Mutations in a minibinder against the KH-like domain of Der

A phenylalanine on a strand, with two tyrosines nearby, gave this site its aromatic character. The target was the KH-like domain of the GTPase Der from Thermoanaerobacter pseudethanolicus, and the binder was a helical miniprotein of 73 residues. All structures and outcomes below were predicted rather than measured, so experiments might tell a different story.

Target sequence: KRITTGLLNNVLNEAMLMFPPPADKGKPLKVYYTSQVGIKPPSFVVFVNEPELMHFSYLRFIENTLRQNFGFEGVPVVISTRKRG

Starting binder sequence: QSLRERHGDNFDGALDIMIDDAERHGAPDALRQLRSLMAQVRSVIANTFDLDELFALMDRAVAVFVAMLEANQ

Modelled complex:
Amino acid sequence: KRITTGLLNNVLNEAMLMFPPPADKGKPLKVYYTSQVGIKPPSFVVFVNEPELMHFSYLRFIENTLRQNFGFEGVPVVISTRKRG
Amino acid sequence: QSLRERHGDNFDGALDIMIDDAERHGAPDALRQLRSLMAQVRSVIANTFDLDELFALMDRAVAVFVAMLEANQ
Repeated sequence: KRITTGLLNNVLNEAMLMFPPPADKGKPLKVYYTSQVGIKPPSFVVFVNEPELMHFSYLRFIENTLRQNFGFEGVPVVISTRKRG
Repeated sequence: QSLRERHGDNFDGALDIMIDDAERHGAPDALRQLRSLMAQVRSVIANTFDLDELFALMDRAVAVFVAMLEANQ
């Protein structure tokens, strides 16, 4: 199953507004965009400023949001983060 | 601040990452396509700021990016 990029990003952006990433004493996590890069299994790249700021609990929140909204319940979902360099 | 600035920064950030990855992978065809798409995205942001058009351009960029990743496996 492939999700259109607009729908994917609208759903994730709304979820992140409701539950922003935890504040660290440093640079805040900024999520630029999310793209689906695979379908077997559903695989996503999250483009961010700093992957280190993507705490595991927040990554799980993103994963759960995808499952709840797009019907991936019981399916392995692969999420990776990418930055420049 | 404005919707244009927030979305513009986000689209630019994502495209910059894809372009950097294409440079690192030595994928000149992907690089040329991604740079062309970035110029188009910047033009839409500056002129019409049509979100449907912007997401369509980003879908094309992702398609180029995915093709590059598949070629590199």

The binder met the target with helices 1 and 3. Helix 1 lay across the target's Y32, Y33 and F47 and its C-terminal stretch, R82 to G85. Helix 3 also reached the target's Y33 and F47, along with T5, G6, S35 and V37. Each step mutated the best binder so far, called the working design, and was compared with it.

1. M58Q was strongly disfavored by the calculation. The methionine, on binder helix 3, had rested against target Y33, and the glutamine variant could not be placed reliably on the target. Glutamine has a similar reach but ends in a polar amide, which probably made it a poor substitute for a greasy side chain against that ring. M58 stayed.

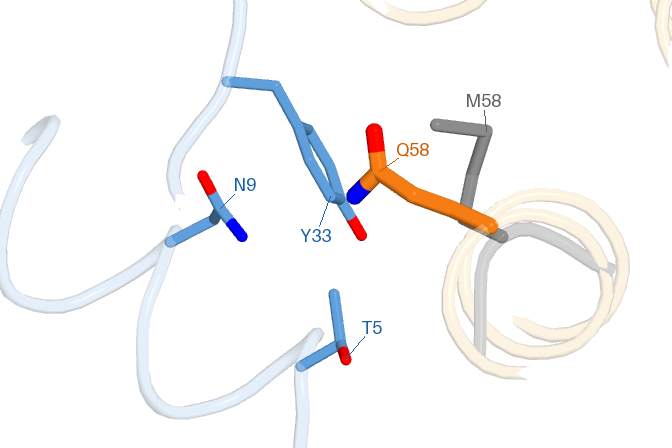
M58Q laid onto the earlier design's pose, with the old side chain in gray, the new one in orange and target residues T5, N9 and Y33 in blue. Throughout, dashed lines are the polar contacts of just the one model drawn; the discussion ignores those that don't recur across predictions.

2. F55S, also on helix 3, was inferior by the score and was dropped. Phenylalanine had covered target G6 and Y33, whereas serine only grazed G6. The likely cost was the loss of a ring large enough to reach both.

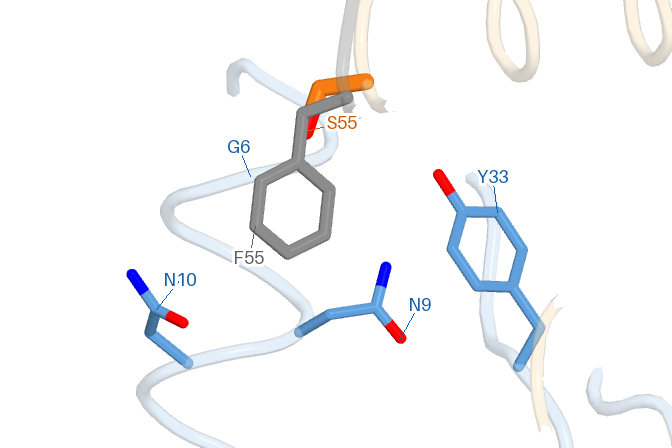
F55S with target G6, N9, N10 and Y33.

3. D59H was computed to be unfavorable, so the aspartate remained. From helix 3 it had formed a hydrogen bond with target T5, while the histidine variant had no dependable binding geometry. A compact carboxylate may suit the threonine better than a bulkier, mostly neutral ring does.

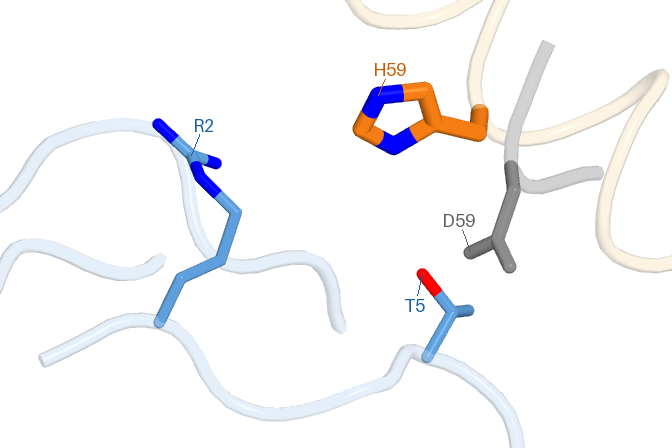
D59H with target R2 and T5.

4. A14V and S43H, made together, were far inferior by the score, and neither was kept. Binder A14 on helix 1 had sat against target Y33 and F47, while S43 on helix 2 had no lasting contact with the target. The variant's placement was uncertain. Crowding by the branched valine was a plausible cause, although this step could not separate the two mutations.

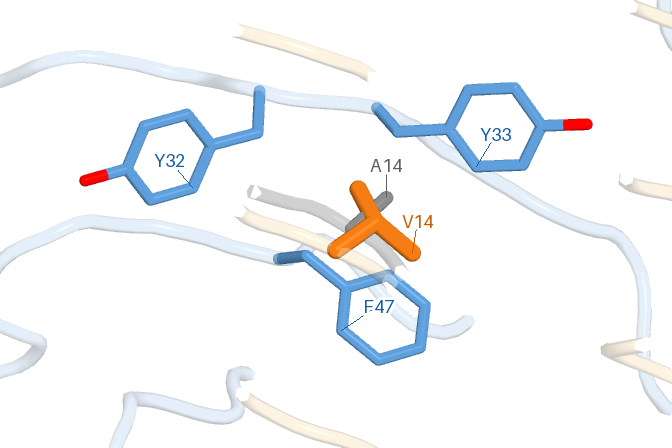
A14V with target Y32, Y33 and F47.

5. The pair I17V and V66E was disfavored by the calculation and set aside. Binder I17 on helix 1 had lain among target Y32, F47, R82, K83 and R84, and V66 on helix 3 had touched target V37. No trustworthy complex emerged for the variant. Shortening the isoleucine, putting a charge beside a nonpolar target residue, or both could have been responsible.

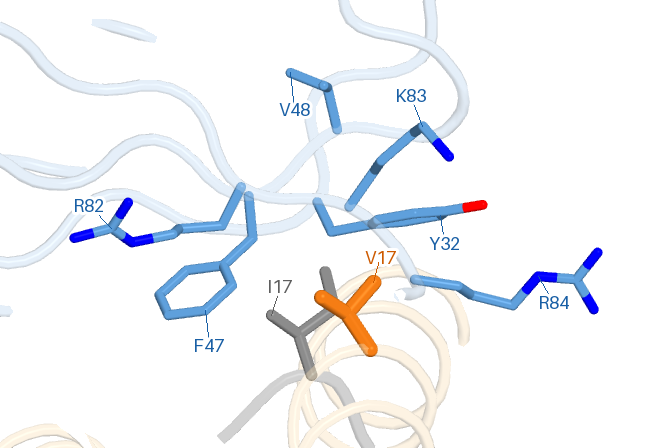
I17V with target Y32, F47, V48 and R82 to R84.

6. A14E was computed to be highly unfavorable. The alanine's methyl group had fitted against target Y33 and F47, and with glutamate the binder found no well-defined position. A long, charged side chain probably had neither room nor enough water around it beside those rings. The working design kept A14.

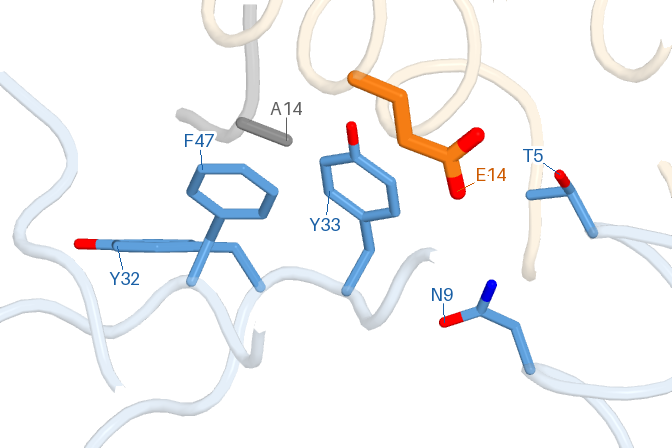
A14E with target T5, N9, Y32, Y33 and F47.

7. M18W, on helix 1, was inferior by the score and went no further. Methionine had leaned on target F47, but the tryptophan complex was too uncertain for contacts to be read. Both residues are hydrophobic, which suggested a problem of shape: a flexible methionine can settle where a broad, rigid indole cannot.

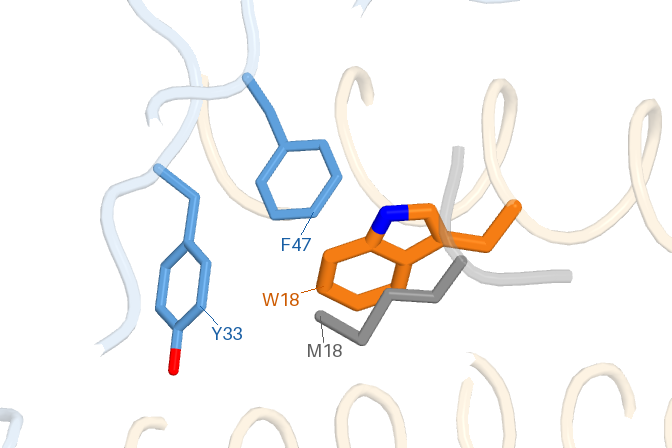
M18W with target Y33 and F47.

8. F11Q combined with R24L was computed to be unfavorable, and both were discarded. On binder helix 1, F11 had met target Y33 and R24 had lain against target G85. The variant gave no reliable arrangement. Losing the contact between aromatic rings could have mattered, but the effect of removing the arginine was never tested separately.

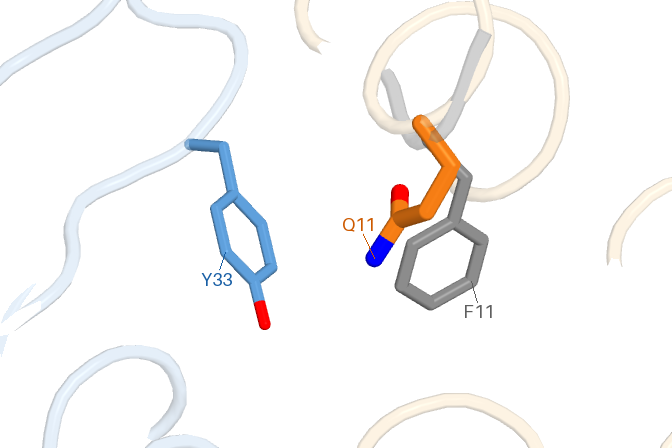
F11Q with target Y33.

9. G13A was about level with the working design by the score, so glycine stayed. This helix 1 position had only brushed target Y32, and the added methyl group made a fuller contact. That extra surface apparently contributed little.

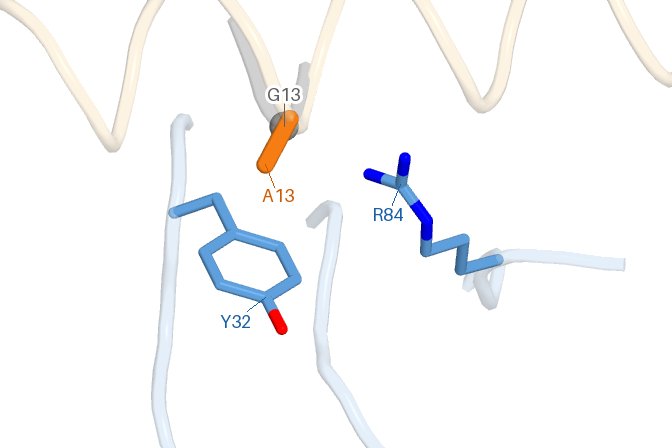
G13A with target Y32 and R84.

10. V62Y was heavily disfavored by the calculation. The valine on helix 3 had sat against target S35, and the tyrosine variant could not be docked with any certainty. The helix probably ran too close to the target's strand to accommodate a large ring. V62 was retained.

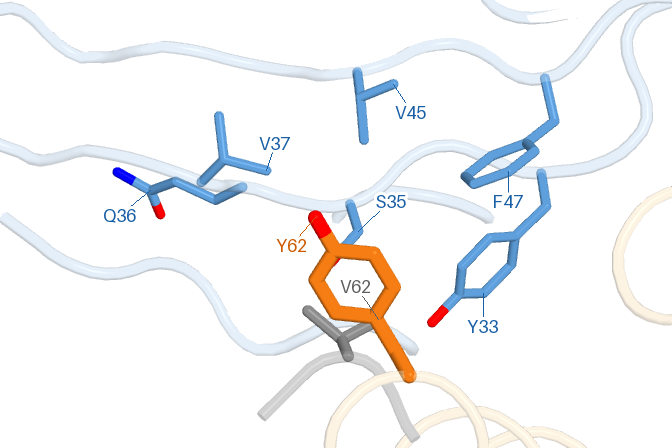
V62Y with target Y33, S35, Q36, V37, V45 and F47.

11. G13V was computed to be roughly neutral and was not adopted. Valine rested on target Y32, which glycine had hardly reached, and binder F65 picked up a contact with target R82. As with alanine here, more contact did not translate into a better prediction.

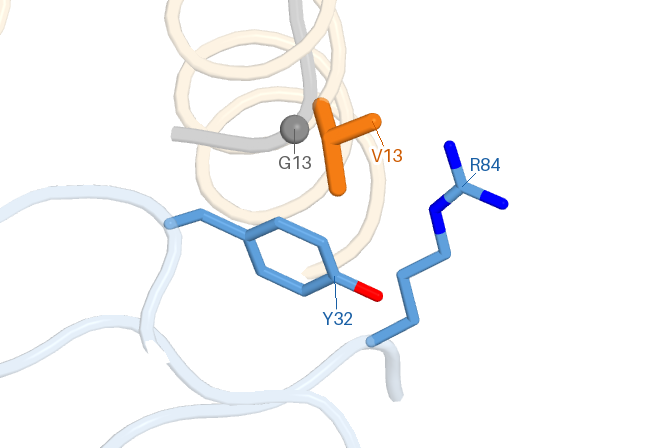
G13V with target Y32 and R84.

12. I17Q was far inferior by the score, leaving isoleucine in place. It had nestled between target Y32, F47 and the stretch from R82 to R84, and the glutamine variant had no credible binding mode. Aromatic rings and the carbon stems of arginine and lysine can form a largely nonpolar niche, where an amide would probably shed water without finding good replacement partners.

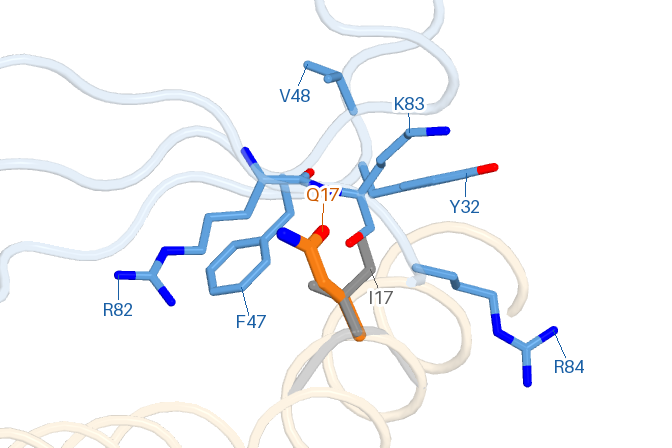
I17Q laid onto the earlier design's pose, with target Y32, F47, V48 and R82 to R84.

13. A14S was disfavored by the calculation and was not carried forward. The variant's position on the target was unresolved, so nothing could be said of what replaced alanine's contacts with target Y33 and F47. Serine adds only a hydroxyl, and its penalty was milder than those of glutamate or the pair containing valine. Together these results suggested that binder position 14 needed to be both small and nonpolar.

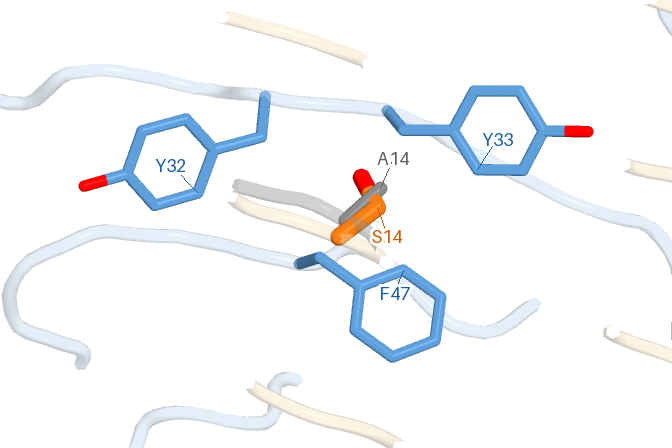
A14S with target Y32, Y33 and F47.

14. F55H was favored by the calculation and entered the working design. Histidine preserved phenylalanine's contacts with target G6 and Y33 and added a hydrogen bond to Y33. Serine at this position had also been polar but had lost the tyrosine altogether. The advantage therefore seemed to come from a ring that filled the space while also offering a hydrogen-bonding nitrogen.

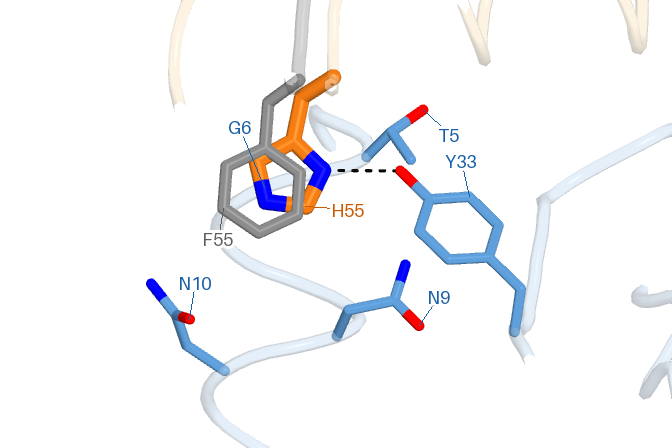
F55H with target T5, G6, N9, N10 and Y33.

15. L69E, on helix 3, was computed to be highly favorable and was kept alongside H55. Leucine had simply lain against target R82, whereas glutamate formed a salt bridge with it. Elsewhere, binder N10 gained a hydrogen bond to target K30, binder V62 came into contact with target F47, and binder D21 lost its own salt bridge to R82. The arginine had thus changed partners. Pairing it with an acid on helix 3 may have let the whole binder sit better.

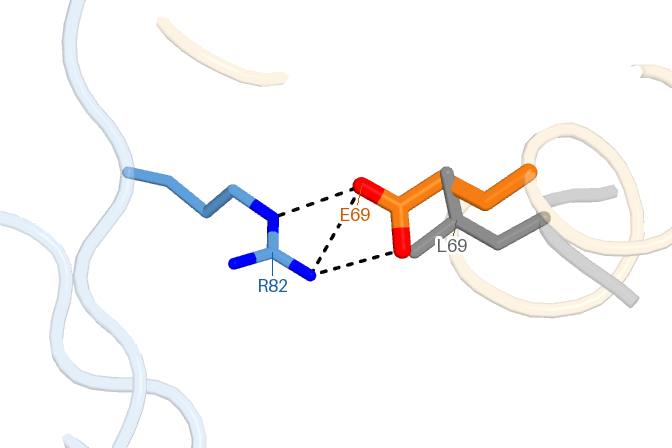
L69E with target R82.

16. D21Y together with M68V was superior by the score, and both joined the working design. Neither position 21 on helix 1 nor position 68 on helix 3 held a consistent target contact before or after, D21 having lost its partner in the previous step. The contacts did not explain the gain, and neither mutation could be credited alone.

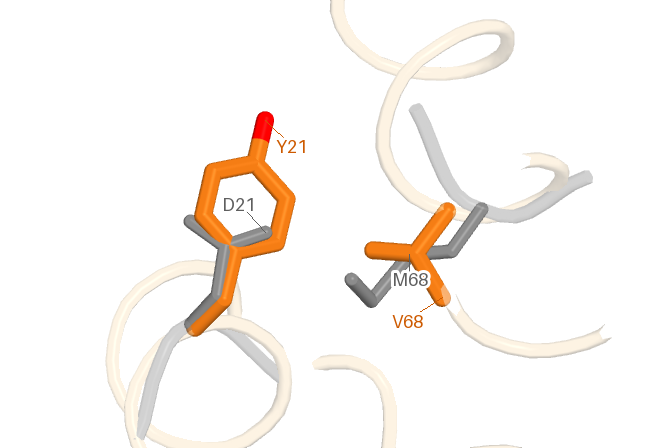
D21Y and M68V, with no target residue close enough to be drawn.

17. V62N was strongly disfavored by the calculation, and valine stayed. It had been touching target S35 and F47. Asparagine remained against S35 and formed hydrogen bonds to it and to the backbone of target Q36, but no longer met F47. Binder F65 also traded target R82 for V37, and binder D20 lost a salt bridge to target R84. The new hydrogen bonds apparently could not repay these losses. Taken with the tyrosine result, this pointed to a compact, nonpolar side chain at position 62.

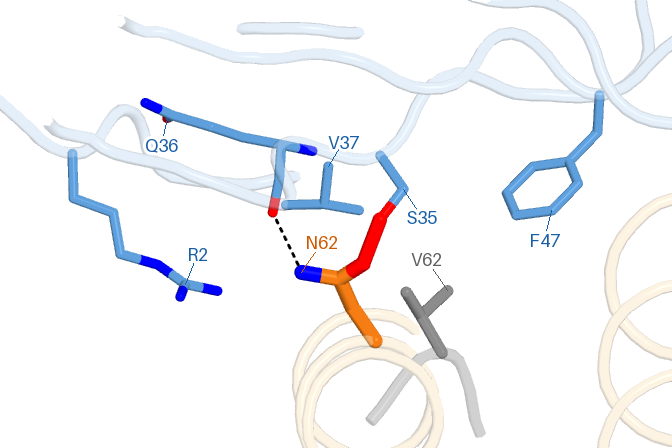
V62N with target R2, S35, Q36, V37 and F47.

18. G13E left the score essentially unchanged and was not taken up. Glutamate lay along target Y32, which glycine had only skimmed. With alanine, valine and glutamate all neutral, binder position 13 looked like a tolerant spot at the rim, unlike its neighbor A14.

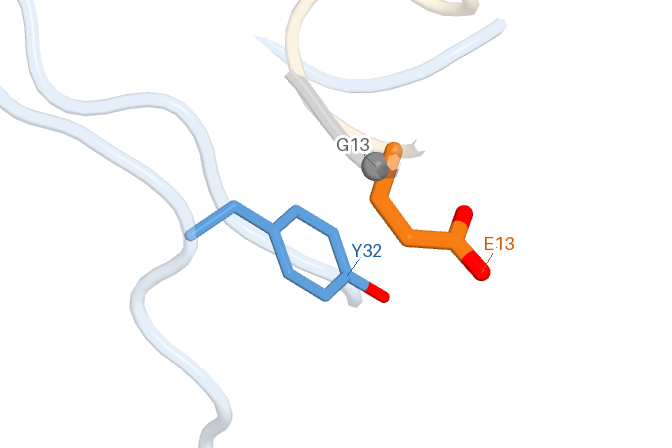
G13E with target Y32.

19. E69V was computed to be unfavorable, so glutamate was retained. Valine still touched target R82 but could not form the salt bridge. Both leucine and valine had now ranked below glutamate, supporting the inference that charge pairing mattered more here than simple contact.

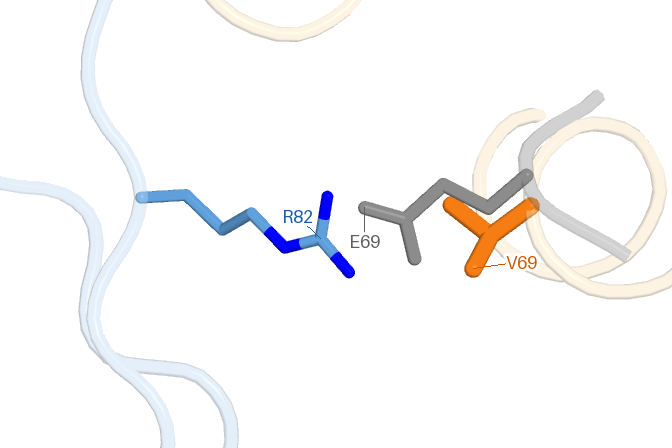
E69V with target R82.

The best design overall was the one from step 16, carrying D21Y, F55H, M68V and L69E. It was far superior to the starting binder by the score, and its interface was predicted with confidence.

Final binder sequence: QSLRERHGDNFDGALDIMIDYAERHGAPDALRQLRSLMAQVRSVIANTFDLDELHALMDRAVAVFVAVEEANQ

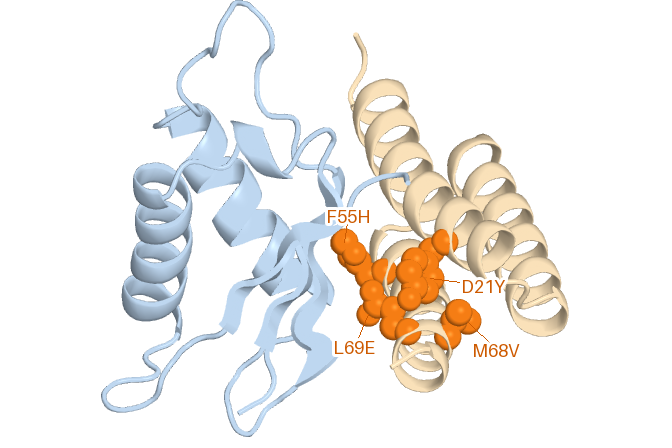
The whole final complex, with the target in pale blue, the binder in pale orange and the side chains that differ from the start as orange spheres.

For this target, the predictions favored a closely fitted nonpolar center over Y32, Y33 and F47. On the binder, that meant a tiny alanine at 14, an isoleucine at 17, flexible methionines at 18 and 58, and a compact valine at 62. Binder F11, F65 and V66 extended this surface, although none was mutated alone.

Around that center, the predictions favored polar groups with specific partners: a histidine at binder position 55 that both covered and hydrogen bonded to target Y33, an aspartate at 59 for target T5, and a glutamate at 69 for target R82. In the final model, binder D16 and D20 also formed salt bridges with target R84, and binder N10 hydrogen bonded to target K30, but these positions were never varied. Binder Y21 and V68 were favored as a pair for no evident interface reason, and position 13 accepted every residue tried.

The changes to avoid, according to the calculation, were polar or charged side chains at binder positions 14, 17, 58 and 62, large rings at 18 and 62, loss of the ring at 55, and loss of the acids at 59 and 69. An added hydrogen bond was favored where the existing nonpolar contacts survived, and disfavored where it came at their expense.